Student: The target is a DUF2141 domain-containing protein from Putridiphycobacter roseus.

Target sequence: MSLSFGQLKGEIATDKRPLLQPFDFEIVGSKNAILVFNITVNEKGDVVTCELDKMATTGYSTPNMVKGKNKIKAELKFVADTMYPQFHRGTVTITVQKAD

Starting antibody Fv: VH: EVQLQESGPSLVKPSQTLSLTCSVTGDSIALRRSSWIRKFPGNKLEYMGYIYYDGDTYYHPSLKSRISITRDTSKNQYYLQLNSVTTEDTATYYCASRSGEVWGAGTTVTVSS VL: DIVLTQSPATLSVTPGDSVSLSCRASQSVSNRLHWYQQKSHESPRLLIKYASTLLSGIPSRFSGSGSGTDFTLSINSVETEDFGMYFCQQSYSNPFTFGGGTKLEIK

Folding the sequences together gives this model.
């Protein structure tokens, strides 16, 4: 069972909803960036919406945003539990490290 | 099917420590937030506290100085310890999981000389 | 602490009547308000979570509404098995708190 990290905020973090599997909040990309995404998770633990928060994001680029968003939708999964709201909200922070 | 069952003494003397066990089958406490709730005579319910899947705890402020909630994930059990009890701690004690979707049957504890 | 005030304290009805039970919070709890039933010698039973979501296995005659500070549990056509205590509970702010309960009893 994976613990959530400080890169998760909002209702999901306040409720301490566990990750179903490990998730790496760092990616390699075209330039250094801090990407912040607003997400909604359903009762099954799937991320069903994922949108960039441009106000909270630094170092934005379209390639980095697409890479981060795709990783979240493909790999970020929470424990299924009906104790959580049907539309369980939070933010995910992805750190992008520029490749050498 | 998920089942929770409380076990422990039904009678405790004032100033002693009340110790209860919640045994869980059909689900893993390593995945859940696990709670203790009590019901006083007169139908008042109090959410005493809980322990998260990662071992972090929260306690009701009025109990914080004398309550401890712990767990043993290898036994799939979690525990309540309430120190320095008084007759005002007489209640039915419940363990509950999944934010109140699953409850134990309850165990009535009387604090009396 | 968020205080939940339930009214009425006792509600006497005949089977077949439709009723509404009120729960008022001392400050907003958003939709994090839940309803329990407890019959004599039984554990509490969760009926409705997040103000309006009916739990699986709960009869459709139960429904919930409201948000913020004012919440209602409705029972359409009370049946004899519905008599007992009803509690609201908030999970918006620690400590989580329960209302004082409404006793639904036969007239």
């Amino acid at each position: 069972m994976s613990l959530s990290f400080g890169q998760l905020k909002g209702e999901i973090a306040t409720d301490k909803r566990p990750l179903l599997q490990p998730f790496d909040f760092e990616i390699v990309g075209s330039k250094n960036a801090i990407l912040v995404f607003n997400i909604t998770v359903n009762e099954k633990g799937d991320v069903v919406t994922c949108e960039l928060d441009k106000m909270a994001t630094t170092g934005y680029s379209t390639p980095n945003m697409v890479k981060g968003k795709n990783k979240i939708k493909a790999e970020l999964k929470f424990v299924a539990d009906t104790m959580y709201p049907q539309f369980h909200r939070g933010t995910v922070t992805i750190t992008v490290q520029k490749a050498d | 099917e998920v089942q929770l069952q409380e076990s422990g003494p039904s009678l405790v003397k004032p100033s002693q420590t009340l110790s209860l066990t919640c045994s869980v089958t059909g689900d893993s406490i390593a995945l859940r937030r696990s709670s203790w709730i009590r019901k006083f005579p007169g139908n008042k319910l109090e959410y005493m506290g809980y322990i998260y899947y990662d071992g972090d705890t929260y306690y009701h402020p009025s109990l914080k100085s004398r309550i401890s909630i712990t767990r043993d994930t290898s036994k799939n059990q979690y525990y309540l310890q309430l120190n320095s009890v008084t007759t005002e701690d007489t209640a039915t004690y419940y363990c509950a999981s999944r934010s109140g979707e699953v409850w134990g049957a309850g165990t009535t504890v009387t604090v009396s000389s | 602490d968020i205080v939940l005030t339930q009214s009425p304290a006792t509600l006497s009805v005949t089977p077949g009547d439709s009723v509404s039970l009120s729960c008022r919070a001392s400050q907003s709890v958003s939709n994090r308000l839940h309803w329990y039933q407890q019959k004599s010698h039984e554990s509490p039973r969760l009926l409705i979570k997040y103000a309006s979501t009916l739990l699986s296995g709960i009869p459709s005659r139960f429904s919930g509404s409201g948000s913020g500070t004012d919440f209602t549990l409705s029972i359409n056509s009370v049946e004899t098995e519905d008599f007992g205590m009803y509690f609201c509970q908030q999970s918006y702010s620690n400590p989580f708190t329960f209302g004082g309960g409404t006793k639904l009893e036969i007239k």

Tutor: The structures and changes in binding are all computed rather than measured, reflecting how a structure prediction model rates each variant's interface.

Student: Numbering sequentially along each chain, the first mutant combines VH Y52Q, VH E101Q and VL R32I. What do the original residues touch?

Tutor: VH Y52 rests against target K16, VH E101 hydrogen-bonds to target T82, and VL R32 forms salt bridges with target E11 and D15. The mutant scores far below the start and has no reliable docking position. Losing the salt bridges may matter, but the three effects cannot be separated.

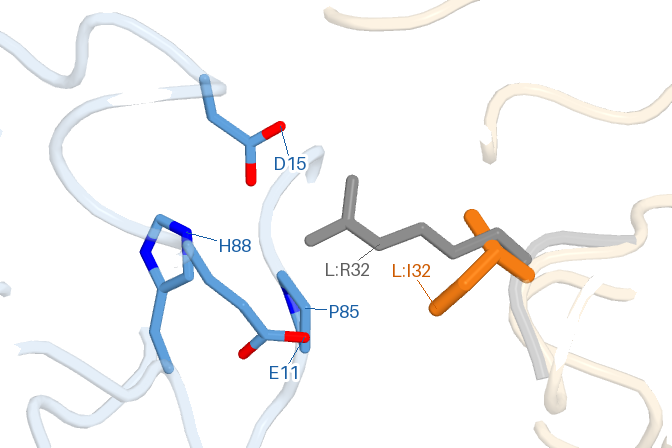
VL R32I overlaid on the earlier pose near target E11 and D15, with the old side chain gray, the new one orange and target residues blue. Each close-up shows one of several predicted models, with close polar atoms joined by dashes; the discussion ignores those that don't recur across predictions.

Student: VH Y53 lies against target L3, K16 and P18 and hydrogen-bonds to the K16 backbone. What does VH Y53E do?

Tutor: It scores far below the starting design, with no trustworthy placement on the target. A charged glutamate is probably a poor substitute for a broad ring on this largely nonpolar patch.

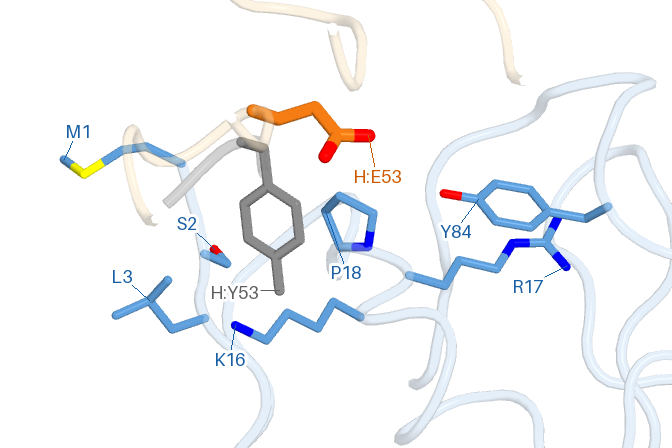
VH Y53E beside target L3, K16 and P18.

Student: And VH Y53W, at the same patch?

Tutor: This scores above the start and becomes the best design so far. Tryptophan keeps the backbone bond to target K16 and covers M1, L3 and P18. Elsewhere, VH L31 gains contact with target V79, and VL T53 with target Q86. The larger ring seems to suit this surface.

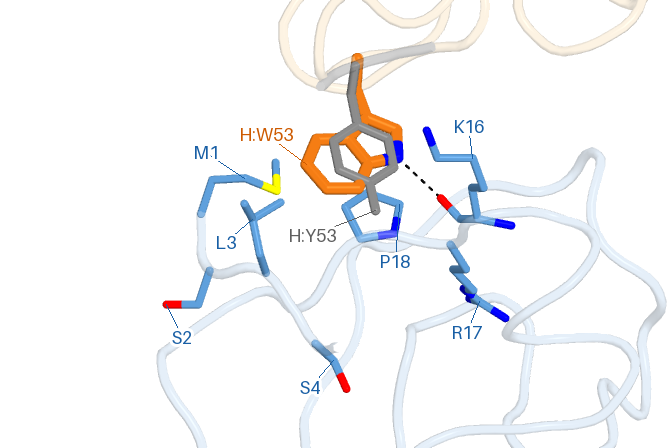
VH Y53W with target M1, L3, K16 and P18.

Student: With VH W53 carried forward, VH E101 touches target T82 and hydrogen-bonds to it and to the M83 backbone. How does VH E101H fare?

Tutor: It scores above the best design so far and is kept. Histidine still touches and bonds to target T82, though the M83 bond goes, and VL K49 gains a bond to the target's Y84 backbone. A mostly neutral, polar ring may fit this loop better than a carboxylate.

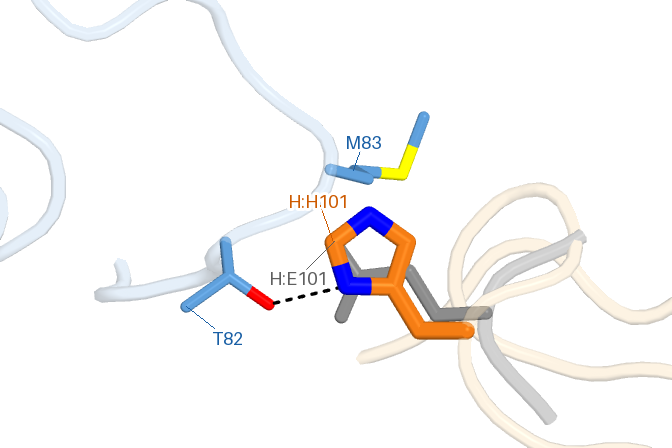
VH E101H next to target T82 and M83.

Student: VL Y50 hydrogen-bonds to the backbone of target M83 and sits against Y84 and P85. What happens with VL Y50V?

Tutor: The mutant scores far below the best design so far, and its placement is uncertain. Valine is short and has no hydroxyl, so it probably supplies neither the packing nor the bond.

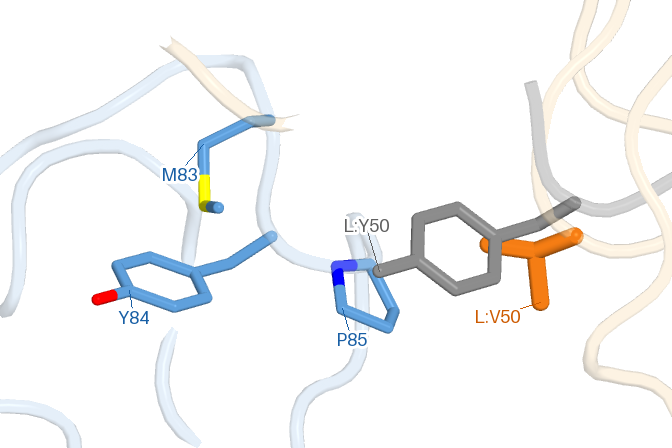
VL Y50V near target M83, Y84 and P85.

Student: What about VH D56P, where the aspartate forms a salt bridge with target K16?

Tutor: That scores far below the best design so far, without a dependable pose. Proline removes the charge and constrains the backbone of CDR-H2, and either could be responsible.

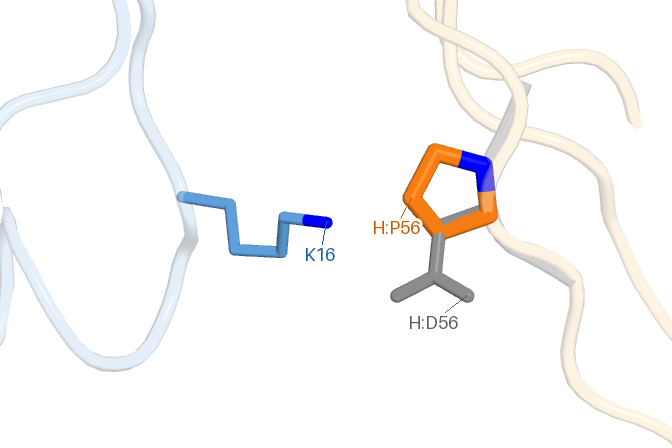
VH D56P overlaid on the earlier pose beside target K16.

Student: VL Y50L puts leucine where tyrosine meets target M83, Y84 and P85. How does it compare?

Tutor: It scores far below the best design so far, and no convincing complex emerges. Leucine reaches farther than valine, but that extra nonpolar bulk apparently cannot replace a flat ring with a hydroxyl.

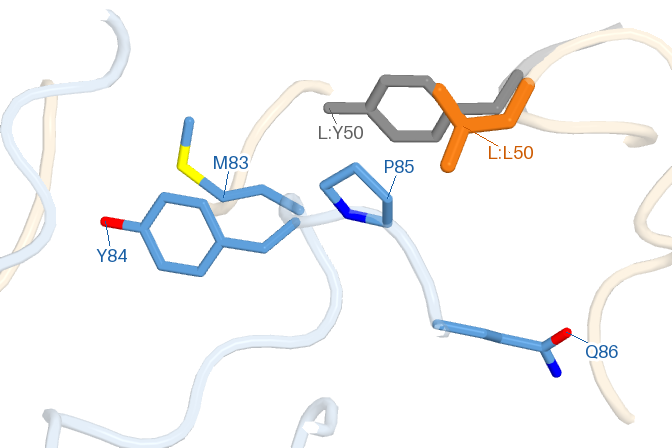
VL Y50L overlaid on the earlier pose near target M83, Y84 and P85.

Student: Suppose VL Y50L comes with VH Y52I and VH D54E. Those VH residues meet target K16, Y52 by packing and D54 by a salt bridge.

Tutor: Together they score far below the best design so far, with the docking unresolved. VL Y50L alone already causes a large drop, so this says little about the two VH substitutions.

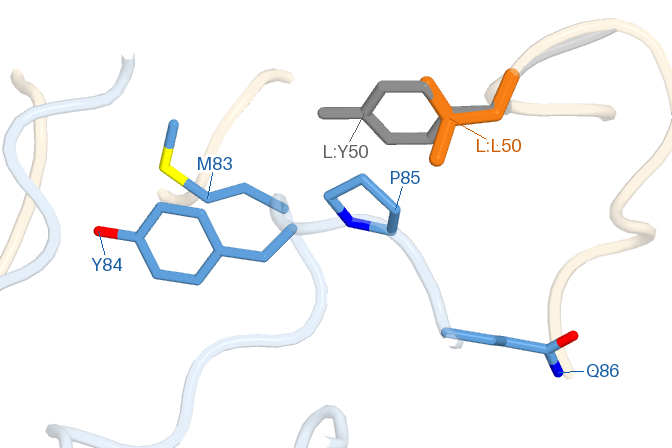
VL Y50L from the triple mutant, overlaid on the earlier pose near target M83, Y84 and P85.

Student: VL R32 pairs with target E11 and D15. What is predicted for VL R32Y?

Tutor: It scores far below the best design so far. Tyrosine only grazes target E11 and both salt bridges vanish, although VH W53 picks up contact with target K16. This acidic pair appears to need a positive partner.

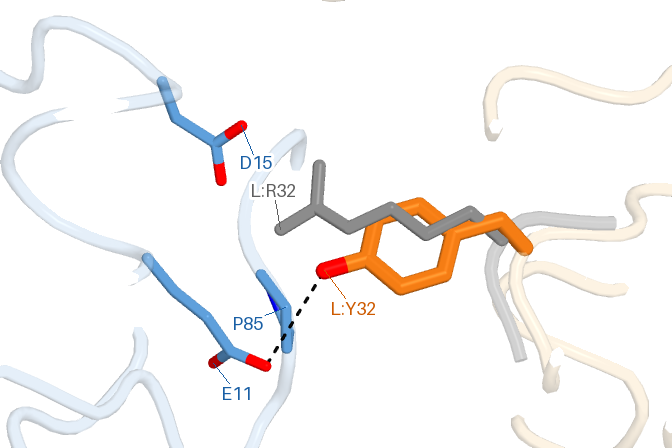
VL R32Y facing target E11 and D15.

Student: VH R33 leans on target M83. How about VH R33L?

Tutor: The mutant scores about level with the best design so far, so arginine stays. Leucine also contacts target M83, while VH W53 gains contact with target K16 and VH H101 a bond to the target's T82 backbone. Arginine probably contributes through its hydrocarbon stem more than its charge.

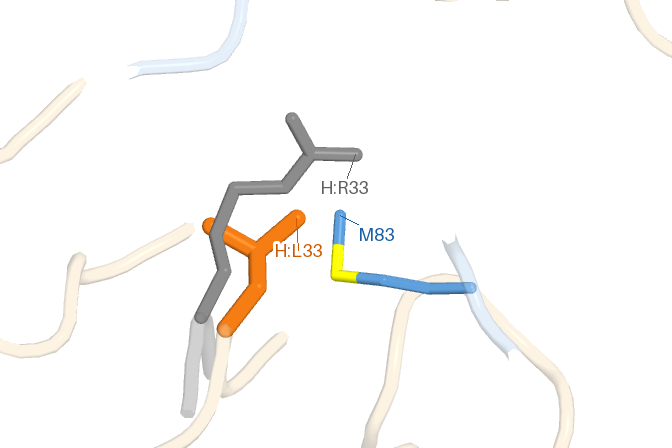
VH R33L beside target M83.

Student: And VL T53S, where threonine rests on target Q86?

Tutor: There is essentially no change, and threonine is retained. Serine only brushes target Q86, which suggests that this contact adds little.

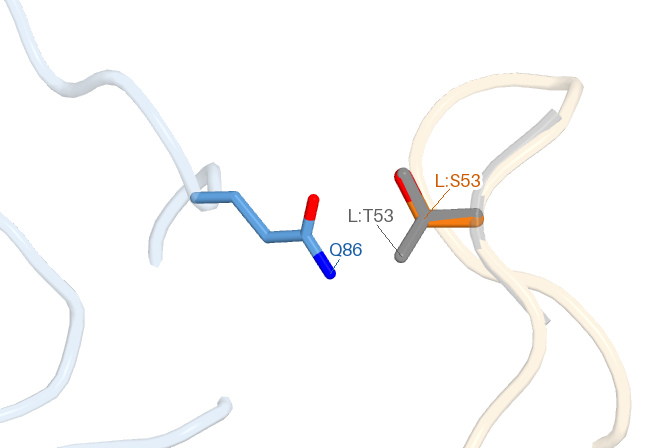
VL T53S beside target Q86.

Student: What does VL Y50M do in place of the tyrosine against target M83, Y84 and P85?

Tutor: It scores below the best design so far. Methionine keeps contact with target P85 but loses Y84 and the M83 backbone bond, and VH H101 loses its hydrogen bond to target T82. Its flexible, unbranched chain may explain why the drop is milder than with valine or leucine.

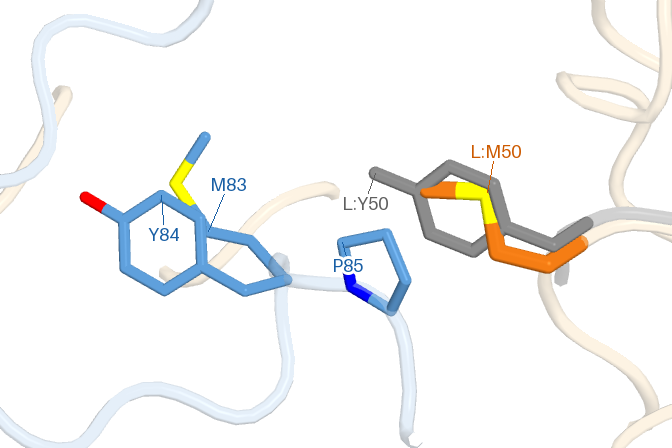
VL Y50M with target M83, Y84 and P85.

Student: Another mutant combines VH S99F, VL K49M and VL T53N. What is there beforehand?

Tutor: VH S99 touches target M83, and VL T53 touches target Q86. The framework residue VL K49 makes a salt bridge with target E43 and bonds to the T82 and Y84 backbones. The combination scores far below the best design so far. Phenylalanine reaches target D15, M83 and Y84, but methionine merely skims M83 and asparagine has no lasting contact. VH R98 gains a salt bridge to target D81, while VH R32 loses its A80 backbone bond and D81 packing, and VH R33 leaves M83. Losing the lysine's polar network is a plausible cause, though it is not isolated.

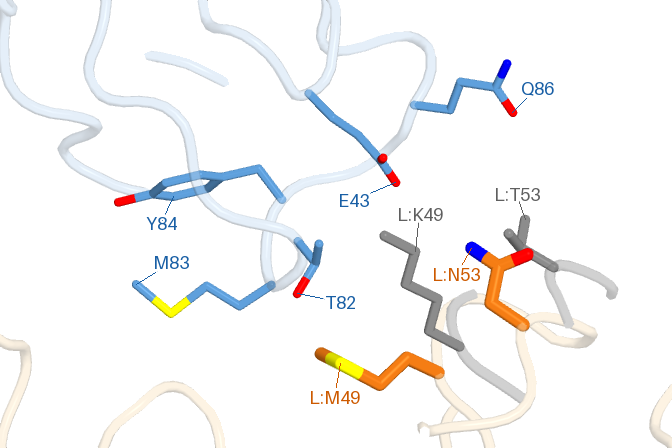
VL K49M and VL T53N near target E43, T82, Y84 and Q86.

Student: How does VL Y50I fare at the site touching target M83, Y84 and P85?

Tutor: Isoleucine scores far below the best design so far and leaves the pose in doubt. All four aliphatic replacements fall short, suggesting a need for tyrosine's ring, its hydroxyl or both.

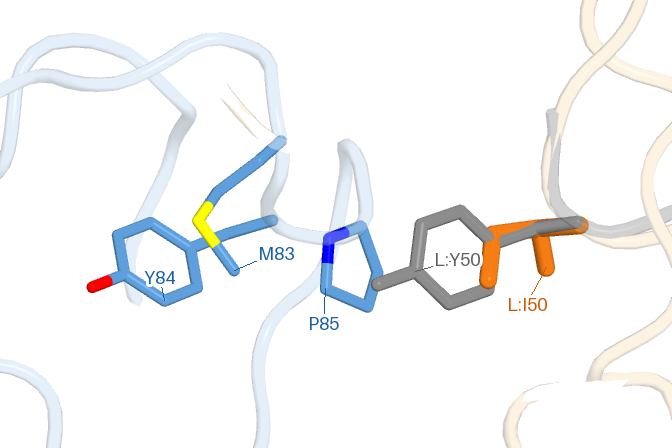
VL Y50I overlaid on the earlier pose near target M83, Y84 and P85.

Student: VH Y52 lies against target K16. What comes of VH Y52K?

Tutor: This mutant scores far below the best design so far and cannot be placed reliably. The new lysine may repel target K16 or compete for the binder's nearby aspartates.

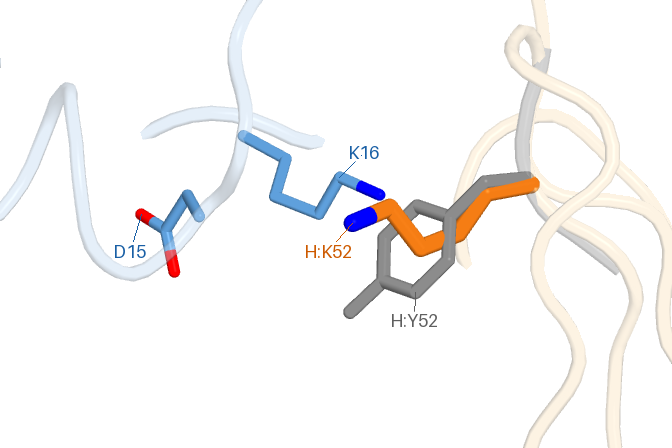
VH Y52K overlaid on the earlier pose near target D15 and K16.

Student: What about VH Y52D with VL S93D and VL F96L? The tyrosine touches target K16, while neither CDR-L3 residue makes a consistent target contact.

Tutor: The trio scores above the best design so far, and all three are carried forward. VH D52 only lightly touches target K16, the two VL positions still lack steady contacts, and VH H101 gains a bond to the target's T82 backbone. Extra negative charge near target K16 could help, consistent with the lysine result, but the contacts do not clearly explain the gain and no single substitution can take credit.

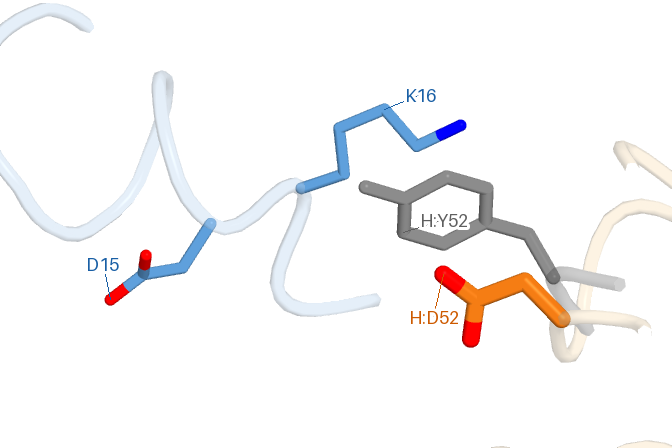
VH Y52D near target D15 and K16.

Student: On that background, what does VH S99Y do where serine touches target M83?

Tutor: It scores below the best design so far. Tyrosine still contacts only target M83, and VL T53 loses touch with target Q86. The added bulk may shift the fit without winning any new partner.

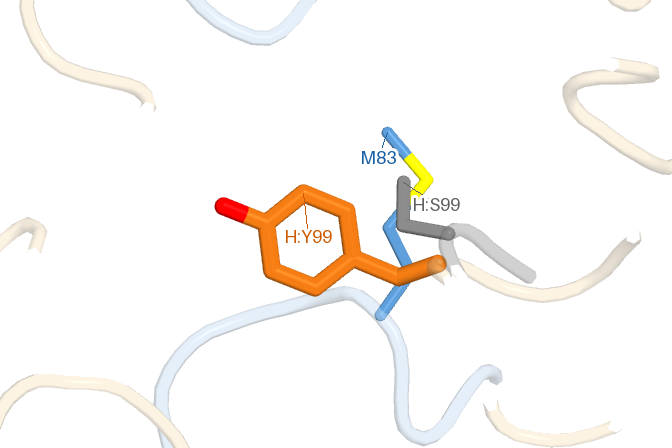
VH S99Y beside target M83.

Student: VH H101 bonds to the backbone of target T82 and nestles against T82 and M83. How does VH H101Q compare?

Tutor: Glutamine scores below the best design so far, so histidine stays. It keeps the packing and backbone bond at target T82 and adds another hydrogen bond there, but loses M83. The ring's packing seems to be worth more than the extra bond.

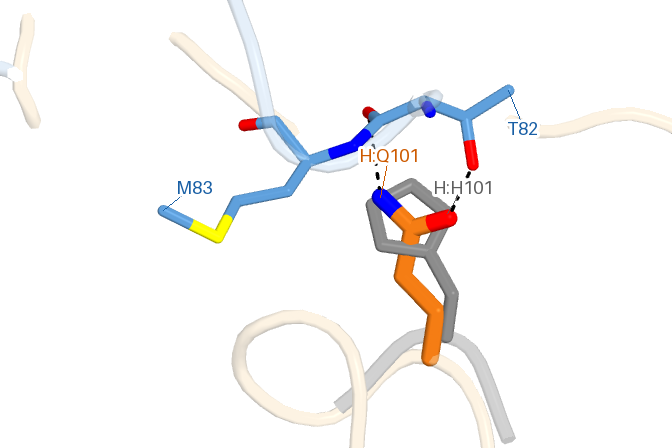
VH H101Q next to target T82 and M83.

Student: Which design is best overall?

Tutor: The one carrying VH Y52D, Y53W and E101H with VL S93D and F96L. It scores far above the start, and its interface is predicted with confidence.

Final sequence: VH: EVQLQESGPSLVKPSQTLSLTCSVTGDSIALRRSSWIRKFPGNKLEYMGYIDWDGDTYYHPSLKSRISITRDTSKNQYYLQLNSVTTEDTATYYCASRSGHVWGAGTTVTVSS VL: DIVLTQSPATLSVTPGDSVSLSCRASQSVSNRLHWYQQKSHESPRLLIKYASTLLSGIPSRFSGSGSGTDFTLSINSVETEDFGMYFCQQSYDNPLTFGGGTKLEIK

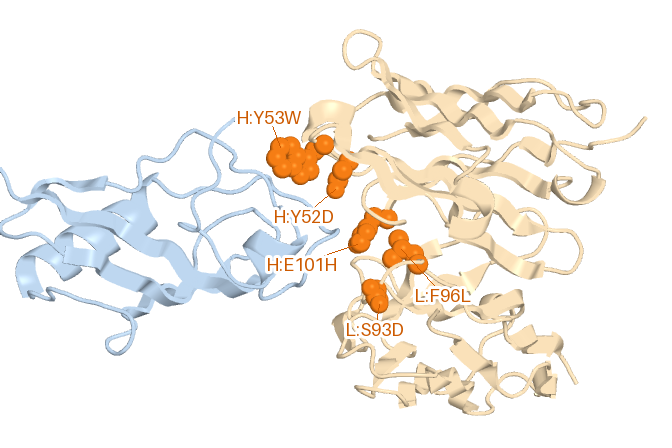
The whole final complex, with the target pale blue, the binder pale orange and side chains that differ from the start as orange spheres.

Student: So what does this target want from a binder?

Tutor: The predictions favor matching its charges. Acidic VH D54 and D56 pair with target K16, while basic VL R32 meets target E11 and D15, VL K49 meets target E43, and VH R32 meets target D81.

They also favor rings that both pack and hydrogen-bond to the target's backbone: tryptophan at VH 53 for target K16 and P18, histidine at VH 101 for target T82 and M83, and tyrosine at VL 50 for target M83 through P85. There is more freedom at VH 33, which accepts leucine, and VL 53, which accepts serine. VH 52 can be aspartate, at least alongside the two CDR-L3 substitutions.

For predicted binding, avoid aliphatic residues at VL 50, glutamate at VH 53, lysine at VH 52, proline at VH 56 and a bulky ring at VH 99, and keep the positive charge at VL 32 and probably at VL 49.